# Refining an antibody against a plasmid stabilization protein

The starting design was an antibody Fv, a pair of heavy and light variable domains, that had no dependable modelled position on its target, a plasmid stabilization protein from Coriobacteriales. Every structure here was computed, as was every verdict on whether a change helped, hurt or preserved binding; nothing was measured.

Target sequence: MAYAVELTEYAESFLLDNVTSERVLERIERSVEMLAEYPEAGPSYNPDYAAARPPFPCRYLPLSDTPFTLYYLTDDEAQLVTVFDIEWTAGDPRARFTFV

Starting design: VH: QVQLKQSGPGLVQPSQSLSITCTVSGFPLNRSGVHWVRQSPGKGLEWLGVINSRNKESYNTPFTSRLSINKDNSKSQVFFKMNSLQSNDTAIYYCARAVTFSKGLFDYWGQGTLVTVSA VL: DILLTQSPVILSVSPGERVSFSCRASQSVSKRLHWYQQRTNGSPRLLIKYAFFSLSGIPSRFSGSGSGTDFTLSINSVESEDIADYYCQQVQSSSPTFGAGTKLELK

Predicted starting complex, target first:
């Protein structure tokens, strides 16, 4: 059963500030839509990763043909995927989750 | 492909109700919001409201008392109802799909329904 | 509501000329501004999303620029099929708003 998908304002702002290629934007859009069908496609983020602990349990999806990784939540009761952060895959882990 | 098809044009008497059905194909209604926009000579393009992928409605403030938007996901249909029409409600009414994660980026539009409210 | 002011109201140009459409917002919309084309008797057609990004299938002669309050849509060599009305739309606020449009016509 397909989930609804949304981006937080923070994640959307990251896209607008950092994505300059139509190809990369389209790839991110398709990946977000794919999460509607496969909300568990990204692995669970290690909650004990000391360099960048998430504020809540989450999943991530590296987009290998782009420089970016999606960070998202699933809510099975609401049937909702929320992409709450997007970051540079090769970036400093301490930049993750700074919106909280 | 993605299509939105609207029920035909209407002639409406003052103070009566308008109903338009938007039938969608090529996408499920639980993944995308469907918005309503009208176009009139006096006010141009004017956003009216939305029913989002999670069945939540939001309306532009001037219309909150007289507009309702509902849908049936299994029939791929969105239902627009506006009450108490007056002559300045004469317009072309569109349904439009929002891109999945955008608040109001409309990538596909219906053909429009001309609604004329008699003087 | 965020007011979008488009200018000029009408652009009259010869085929092959460069033309620019202006959209100014009453407050910052960042890059949350989109451009639509509407031909006579047609529905609006999304051309440019987020100020810069052309949709697939949009001719390369169309480009967008701007951020904050001042935005431009450009056609670098106008063709007869480009005769239409052009609208900007902001989605920064919860109630999207549109400009009044600019009509492109050929001399």
């Amino acid at each position: 059963m397909a989930y609804a998908v949304e981006l937080t304002e923070y994640a959307e702002s990251f896209l607008l500030d950092n994505v300059t290629s139509e190809r990369v934007l389209e790839r991110i859009e398709r990946s977000v839509e794919m999460l509607a069908e496969y909300p568990e496609a990204g692995p669970s983020y290690n909650p004990d990763y000391a360099a960048a602990r998430p504020p809540f349990p989450c999943r991530y999806l590296p987009l290998s043909d782009t420089p970016f990784t999606l960070y998202y939540l699933t809510d099975d009761e609401a049937q909702l995927v929320t992409v709450f952060d997007i970051e540079w895959t090769a970036g400093d882990p301490r930049a993750r989750f700074t919106f909280v | 492909q993605v299509q939105l098809k609207q029920s035909g044009p209407g002639l409406v008497q003052p103070s009566q109700s308008l109903s338009i059905t938007c039938t969608v194909s090529g996408f499920p209604l639980n993944r995308s919001g469907v918005h309503w926009v009208r176009q009139s000579p006096g006010k141009g393009l004017e956003w009216l409201g939305v029913i989002n992928s999670r069945n939540k409605e939001s309306y532009n403030t001037p219309f909150t008392s007289r507009l309702s938007i509902n849908k049936d996901n299994s029939k791929s249909q969105v239902f627009f109802k506006m009450n108490s029409l007056q002559s300045n409600d004469t317009a072309i009414y569109y349904c439009a799909r929002a891109v999945t994660f955008s608040k109001g980026l409309f990538d596909y539009w219906g053909q429009g329904t001309l609604v004329t409210v008699s003087a | 509501d965020i007011l979008l002011t488009q200018s000029p109201v009408i652009l009259s140009v010869s085929p092959g000329e460069r033309v620019s459409f202006s959209c100014r917002a009453s407050q910052s919309v960042s890059k949350r501004l989109h451009w639509y084309q509407q031909r006579t008797n047609g529905s609006p057609r999304l051309l440019i999303k987020y100020a810069f990004f052309s949709l697939s299938g949009i001719p390369s002669r169309f480009s967008g620029s701007g951020s904050g309050t001042d935005f431009t849509l450009s056609i670098n060599s106008v063709e007869s099929e480009d005769i239409a009305d052009y609208y900007c739309q902001q989605v920064q606020s919860s109630s999207p708003t549109f400009g009044a449009g600019t009509k492109l016509e050929l001399k």

The prefixes H: and L: mark the antibody's heavy and light chains, and residues without a prefix belong to the target. Numbering runs sequentially along each chain rather than following an antibody scheme. At each step, a script made one or more swaps in the working design, the best so far, and the variant was compared with it.

## Step 1: H:Thr100

The run began with arginine in place of H:Thr100, in CDR-H3. With the starting pose uncertain, the threonine had no known partners. The variant was a poorer predicted binder and was dropped. Its pose was also uncertain, so contacts could not explain the result.

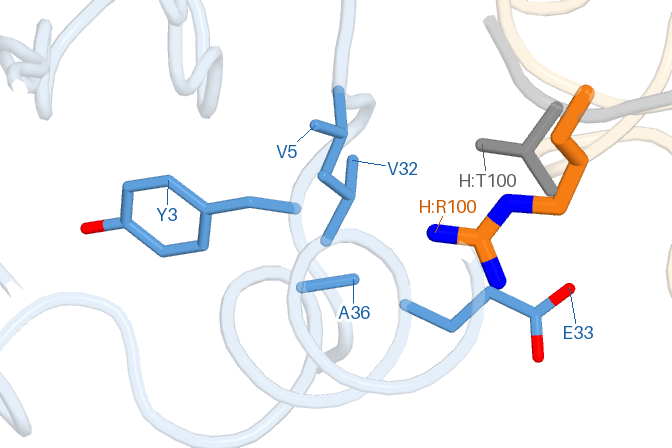
Arginine in place of H:Thr100 near target Tyr3, Val5, Val32 and Glu33, with the old side chain gray, the new one orange and target residues blue, as in all close-ups. Only one of the repeated predictions is pictured each time, with dashes for its possible hydrogen bonds; the description keeps to bonds found in a majority of the models.

## Step 2: L:Phe53

This step put leucine in place of L:Phe53, a CDR-L2 residue whose contacts were likewise unknown. The swap was predicted to impair binding, and phenylalanine stayed. Leucine is hydrophobic too, though smaller and not flat, but without a reliable pose the cause remained open.

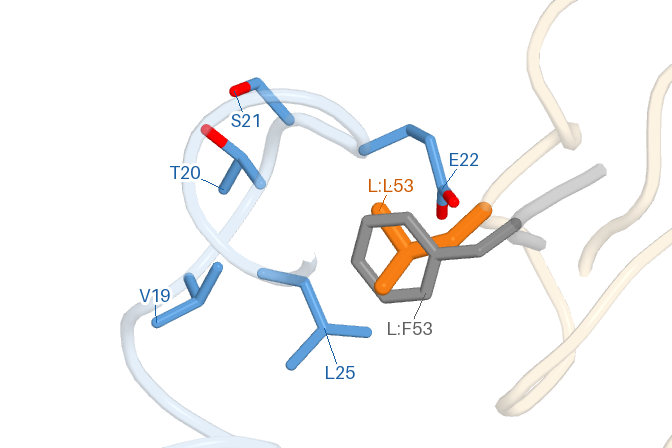
Leucine in place of L:Phe53, with target Val19, Thr20, Ser21, Glu22 and Leu25.

## Step 3: H:Arg31

In CDR-H1, threonine went in place of H:Arg31, for which no contacts could be assigned. Predicted affinity increased, and the variant became the working design.

The antibody now had an interpretable pose, with H:Thr31 resting against Ala2 near the target's N-terminus. A short side chain may have fitted there more easily than a long, flexible, charged one.

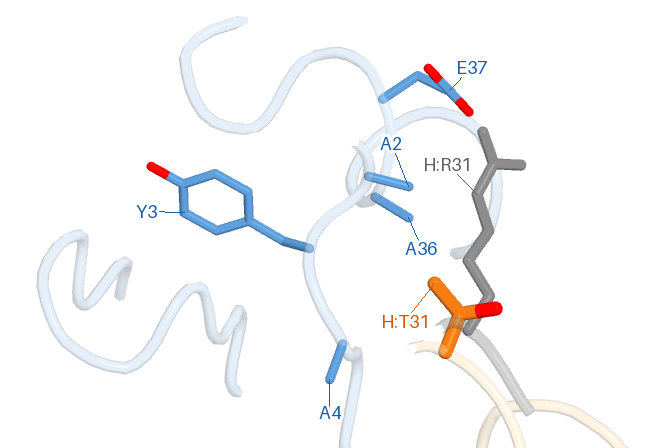
Threonine in place of H:Arg31, with target Ala2, Tyr3 and Ala4.

## Step 4: L:Phe53

Next came tyrosine in place of L:Phe53. In the working design, the phenylalanine lay against the loop from Val19 to Ser21 and the helical residues Glu22 and Leu25. Tyrosine came out behind in the prediction and was not kept.

It still touched Glu22 and Leu25 and formed a hydrogen bond to the Val19 backbone, but its packing along the loop was gone. Accommodating the hydroxyl may have cost more than the bond returned, so a new hydrogen bond is not automatically a gain.

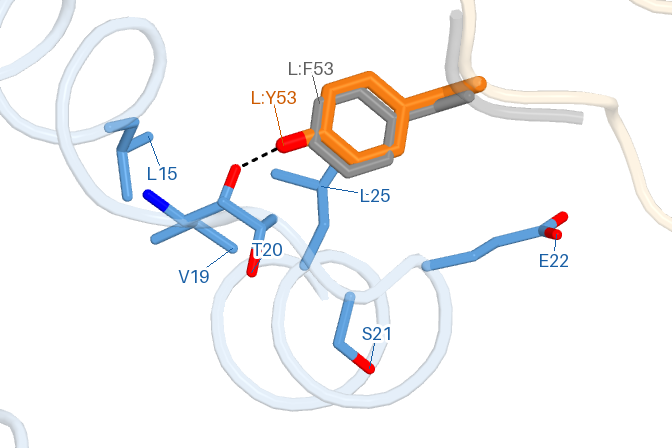
Tyrosine in place of L:Phe53, with target Val19, Thr20, Ser21, Glu22 and Leu25.

## Step 5: H:Asn30

The swap here was isoleucine in place of H:Asn30, a CDR-H1 residue that hydrogen-bonded to the backbone of Ala2. It was predicted to be damaging and was discarded. The variant could not be placed reliably on the target. A small polar residue may have suited this spot better than a wholly hydrophobic side chain.

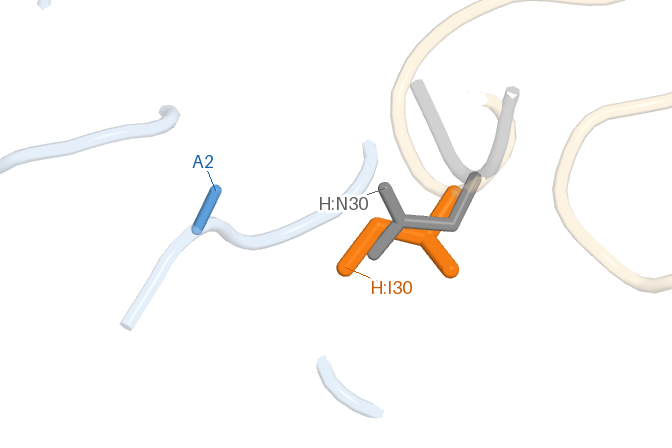
Isoleucine in place of H:Asn30, with target Ala2.

## Step 6: L:Arg32

Leucine was tried in place of L:Arg32, in CDR-L1. The arginine engaged one face of a target helix, forming a salt bridge with Glu12, hydrogen-bonding to Ser13 and leaning on Leu16. Predicted affinity decreased sharply, so arginine was retained.

No trustworthy pose remained. Leucine could in principle pack against Leu16, but it has neither charge nor side-chain hydrogen-bond donors, which probably left Glu12 and Ser13 without their partner.

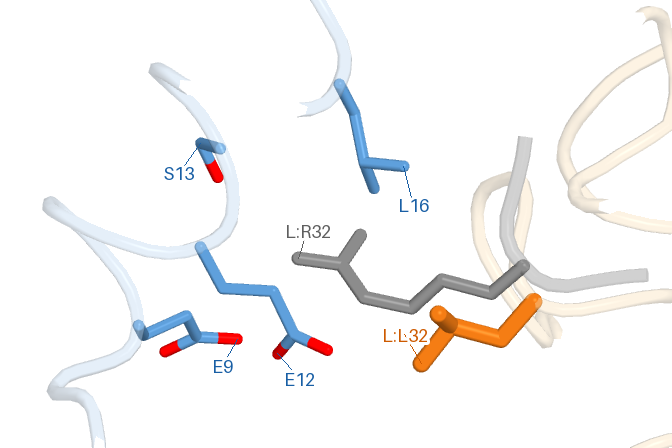
Leucine in place of L:Arg32, with target Glu9, Glu12, Ser13 and Leu16.

## Step 7: H:Thr100, L:Arg32, L:Tyr50 and L:Ser54

This variant combined serine in place of H:Thr100, threonine in place of L:Arg32, alanine in place of L:Tyr50 and proline in place of L:Ser54. H:Thr100 had touched Val5, and L:Arg32 had held Glu12, Ser13 and Leu16. In CDR-L2, L:Tyr50 had hydrogen-bonded to Glu12 and packed against Leu16, while the backbone of L:Ser54 had bonded to Glu22.

The result was a far poorer predicted binder, and none of the swaps was kept. Its pose was unresolved. The set stripped away side chains serving Glu12, and proline lacks a backbone NH to donate, but the blame could not be apportioned.

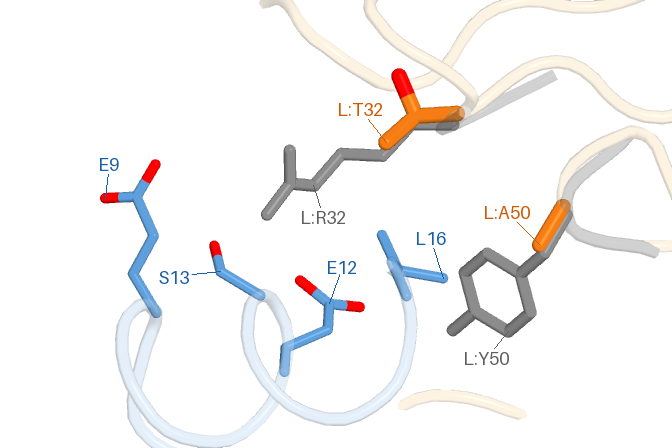
Threonine in place of L:Arg32 and alanine in place of L:Tyr50, laid onto the earlier design's pose, with target Glu12, Ser13 and Leu16.

## Step 8: L:Phe53

Leucine in place of L:Phe53 was tested again, now with H:Thr31 present and the phenylalanine spanning Val19 to Glu22 and Leu25. Once more it was predicted to impair binding and was set aside. The model gave no firm placement. Together with the tyrosine result, this suggested a preference for a broad aromatic ring without a polar tip.

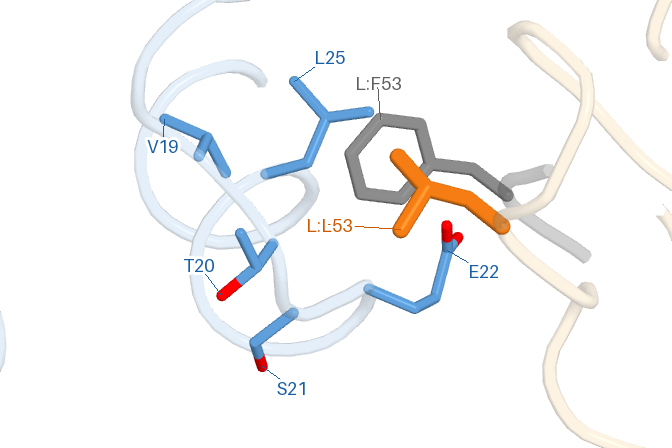
Leucine in place of L:Phe53, with target Val19, Thr20, Ser21, Glu22 and Leu25.

## Step 9: H:Ser102

This step introduced tyrosine in place of H:Ser102, a CDR-H3 residue with no consistent target contact. The variant was a better predicted binder and became the working design.

The ring packed against Leu7 and Glu29, and the tyrosine also hydrogen-bonded to Glu29. Next door, H:Phe101 gained contacts with Val5, Glu6 and Glu33, although L:Phe53 lost touch with Thr20. The larger side chain probably reached surface that serine could not, and may have helped seat the whole loop.

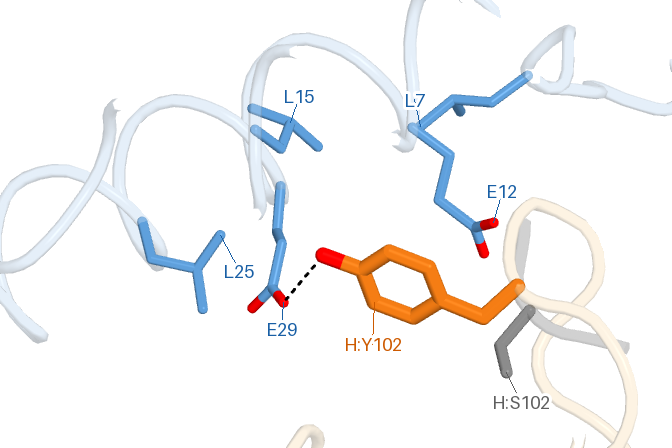
Tyrosine in place of H:Ser102, with target Leu7, Leu15, Leu25 and Glu29.

## Step 10: L:Leu55

Glutamate went in place of L:Leu55, a CDR-L2 residue that did not steadily touch the target. Predicted binding was essentially unchanged, and the working design kept leucine. Glutamate found no partner either, which probably explains why the added charge mattered little. H:Phe101 lost its contact with Glu33 without evident cost.

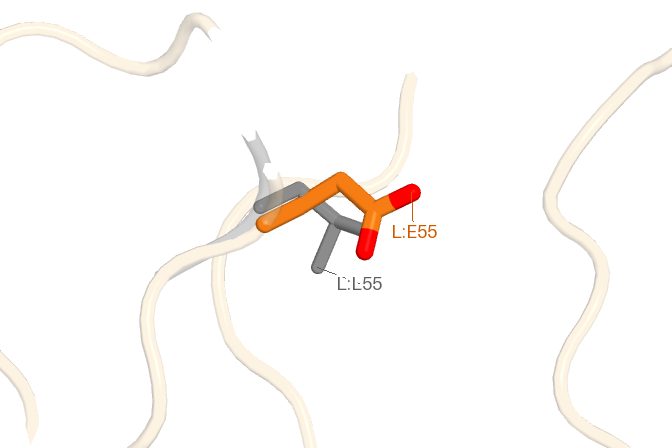
Glutamate in place of L:Leu55, with no target residue close enough to be drawn.

## Step 11: H:Asn30, H:Glu57, H:Phe101 and L:Ser54

These swaps came together: threonine in place of H:Asn30, threonine in place of H:Glu57, tyrosine in place of H:Phe101 and histidine in place of L:Ser54. By now H:Asn30 only grazed Met1, Ala2 and Ala4, and H:Glu57, in CDR-H2, made no steady contact. H:Phe101 lay across strand residues Val5, Glu6 and Leu7 and helix residues Glu29, Val32 and Glu33. L:Ser54 bonded to Glu22 through its backbone.

The combination came out ahead in the prediction, and all four swaps were carried forward.

H:Tyr101 kept the old packing, apart from Glu6, and added a hydrogen bond to Glu33. L:His54 preserved the backbone bond to Glu22 while its side chain also bonded to and packed against that glutamate. H:Thr30 just brushed Ala4, and H:Thr57 stayed clear of the target. The new bonds to acidic residues were a plausible source of the gain, but no swap was tested alone.

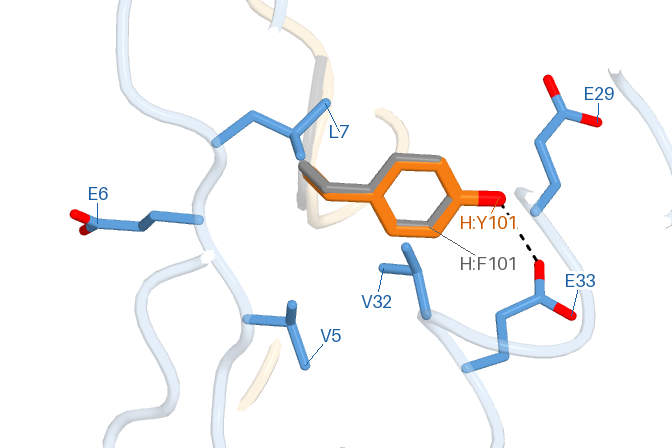
Tyrosine in place of H:Phe101, with target Val5, Leu7, Glu29, Val32 and Glu33.

## Step 12: H:Tyr101

Leucine was then put in place of H:Tyr101, which covered Val5, Leu7, Glu29, Val32 and Glu33 and hydrogen-bonded to Glu33. Predicted affinity decreased, and tyrosine stayed.

Leucine reached only the hydrophobic Leu7 and Val32. It was apparently too small to span the patch from strand to helix, and it could offer Glu33 no hydrogen bond.

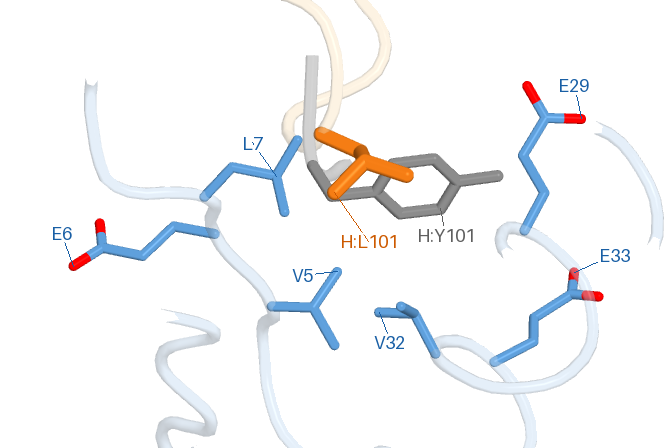
Leucine in place of H:Tyr101, with target Val5, Leu7, Glu29, Val32 and Glu33.

## Step 13: L:Ser95

In CDR-L3, proline went in place of L:Ser95, which had no lasting contact with the target. The swap was predicted to be tolerated but brought no clear gain, so it was not adopted. Proline also stayed off the target. A backbone-to-backbone hydrogen bond appeared between H:Tyr101 and Val5 without shifting the outcome.

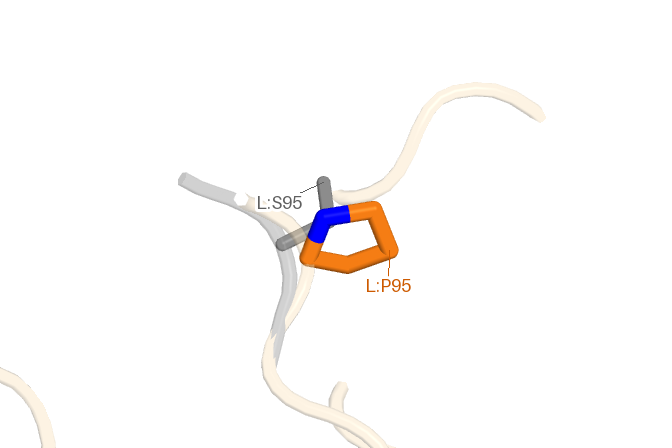
Proline in place of L:Ser95, with no target residue close enough to be drawn.

## Step 14: H:Tyr102

Phenylalanine in place of H:Tyr102 removed just a hydroxyl from a residue that was packing against Glu29 and hydrogen-bonding to it. The variant came out behind in the prediction, and tyrosine was retained.

The ring still touched Glu29 and now met Leu15, and the backbone bond between H:Tyr101 and Val5 appeared again. The hydrogen bond to Glu29, however, was lost. This close comparison suggested that the hydroxyl was worth more than those gains.

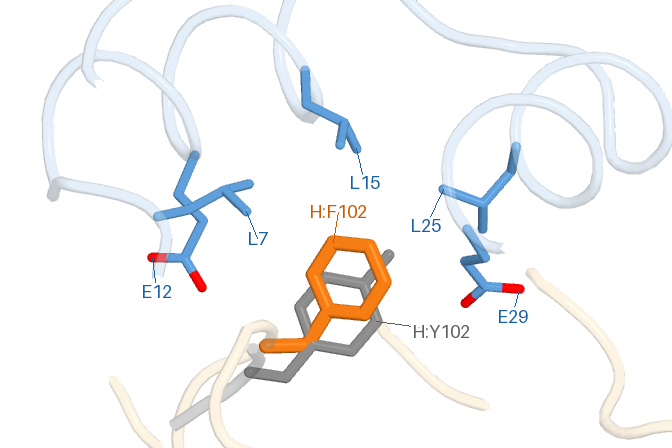
Phenylalanine in place of H:Tyr102, with target Leu7, Leu15, Leu25 and Glu29.

## Step 15: H:Tyr101, H:Tyr102, L:Arg32 and L:Tyr50

This variant had asparagine in place of H:Tyr101, valine in place of H:Tyr102, leucine in place of L:Arg32 and valine in place of L:Tyr50. The heavy-chain tyrosines had covered the patch around Leu7 and Val32 and bonded to Glu33 and Glu29. The light-chain pair had held Glu12 and Leu16, with the arginine also reaching Ser13.

The set was predicted to be severely damaging and was discarded. No credible pose was found. Both contact regions had lost large, hydrogen-bonding side chains, a likely cause, though the individual shares could not be separated.

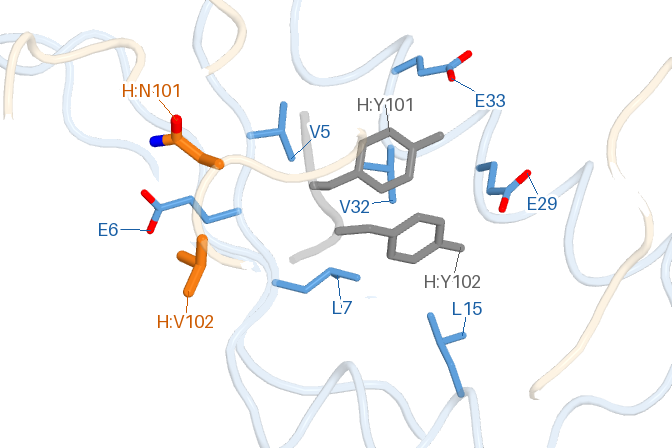
Asparagine in place of H:Tyr101 and valine in place of H:Tyr102, laid onto the earlier design's pose, with target Leu7, Glu29, Val32 and Glu33.

## Step 16: H:Tyr101, L:Arg32, L:Phe52 and L:Phe53

Here the swaps were alanine in place of H:Tyr101, histidine in place of L:Arg32, leucine in place of L:Phe52 and threonine in place of L:Phe53. H:Tyr101 had bridged strand and helix, and L:Arg32 had engaged Glu12, Ser13 and Leu16. L:Phe52 had only skimmed Thr20 and Glu22, while L:Phe53 had rested on Glu22 and Leu25.

Predicted affinity decreased steeply, and the working design stood. The variant's placement was uncertain. Alanine and threonine lack the rings they replaced, and histidine is shorter than arginine and usually uncharged; any of these changes could have contributed.

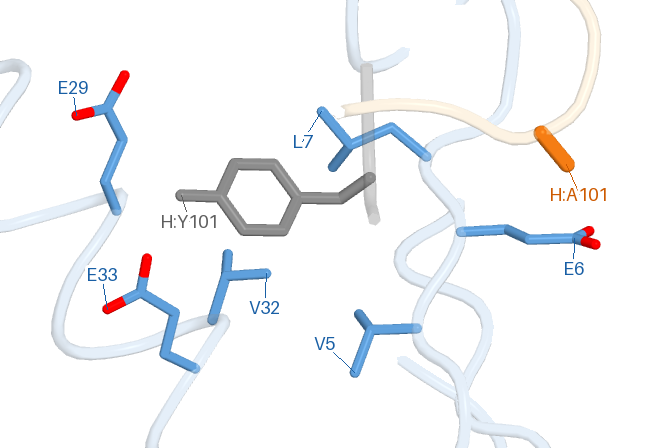
Alanine in place of H:Tyr101, laid onto the earlier design's pose, with target Val5, Leu7, Glu29, Val32 and Glu33.

## Step 17: H:Arg54

Asparagine was tried in place of H:Arg54, a CDR-H2 residue in glancing contact with Ala78 and Leu80. The variant drew level in the prediction and was not taken forward. Asparagine made no steady contact, suggesting that the arginine's light touch had contributed little.

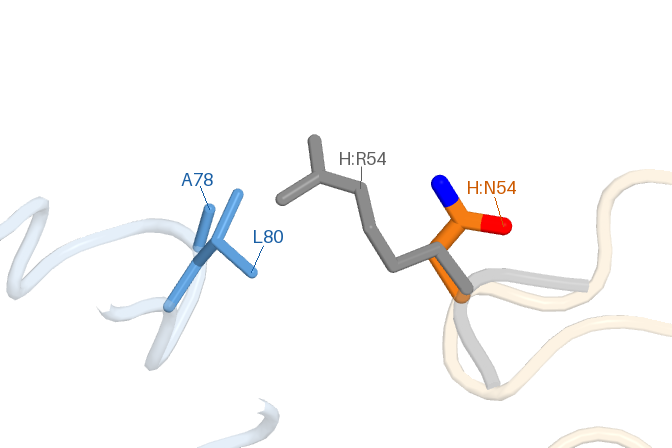
Asparagine in place of H:Arg54, with target Ala78 and Leu80.

## Step 18: H:Leu105

This step put valine in place of H:Leu105, a CDR-H3 residue with no regular target partner. Predicted binding stayed about the same, and leucine remained. Valine did not engage the target either, so this conservative swap probably left the interface undisturbed.

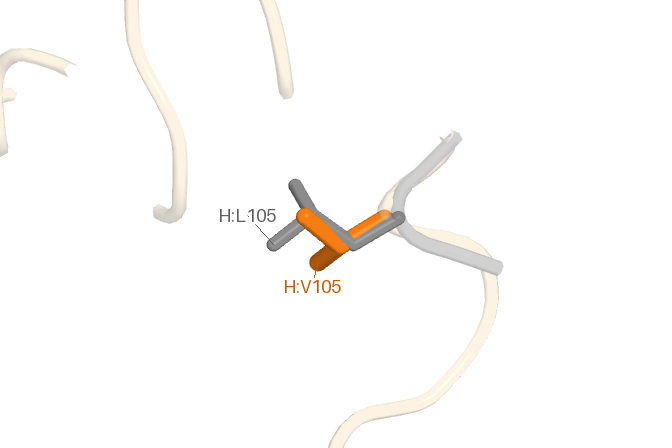
Valine in place of H:Leu105, with no target residue close enough to be drawn.

## The resulting design

The best design overall was the one from step 11, carrying H:Thr30, H:Thr31, H:Thr57, H:Tyr101, H:Tyr102 and L:His54. It was a far better predicted binder than the start, although its modelled interface was only moderately certain.

Final design: VH: QVQLKQSGPGLVQPSQSLSITCTVSGFPLTTSGVHWVRQSPGKGLEWLGVINSRNKTSYNTPFTSRLSINKDNSKSQVFFKMNSLQSNDTAIYYCARAVTYYKGLFDYWGQGTLVTVSA VL: DILLTQSPVILSVSPGERVSFSCRASQSVSKRLHWYQQRTNGSPRLLIKYAFFHLSGIPSRFSGSGSGTDFTLSINSVESEDIADYYCQQVQSSSPTFGAGTKLELK

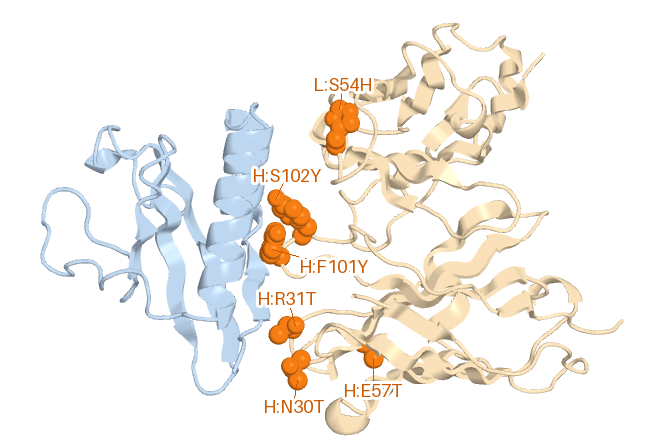
The whole final complex, with the target pale blue, the antibody pale orange and the side chains that differ from the start as orange spheres.

## What this target wants from a binder

The predictions favored side chains that could both pack against the target and donate hydrogen bonds to its helical glutamates. In the heavy chain, that meant H:Tyr101 across Val5, Leu7 and Val32 with a bond to Glu33, and H:Tyr102 bonded to Glu29. Beside Ala2, the small H:Thr31 was preferred to arginine.

In the light chain, they favored the long, positive L:Arg32 at Glu12, Ser13 and Leu16, and the plain aromatic ring of L:Phe53 at Glu22 and Leu25. L:Tyr50 at Glu12 and Leu16, and L:His54 at Glu22, fitted the hydrogen-bonding pattern, though neither was varied alone. L:Lys31 bonded to the Leu16 backbone and the framework residue L:Lys49 formed a salt bridge with Glu29; both went untested.

The predictions argued against shrinking the interface aromatics, trading polar partners of the glutamates for purely hydrophobic residues, adding a hydroxyl to L:Phe53, or putting isoleucine in place of H:Asn30. Swaps at L:Leu55, L:Ser95, H:Arg54 and H:Leu105, which had little or no target contact, left predicted binding about where it was.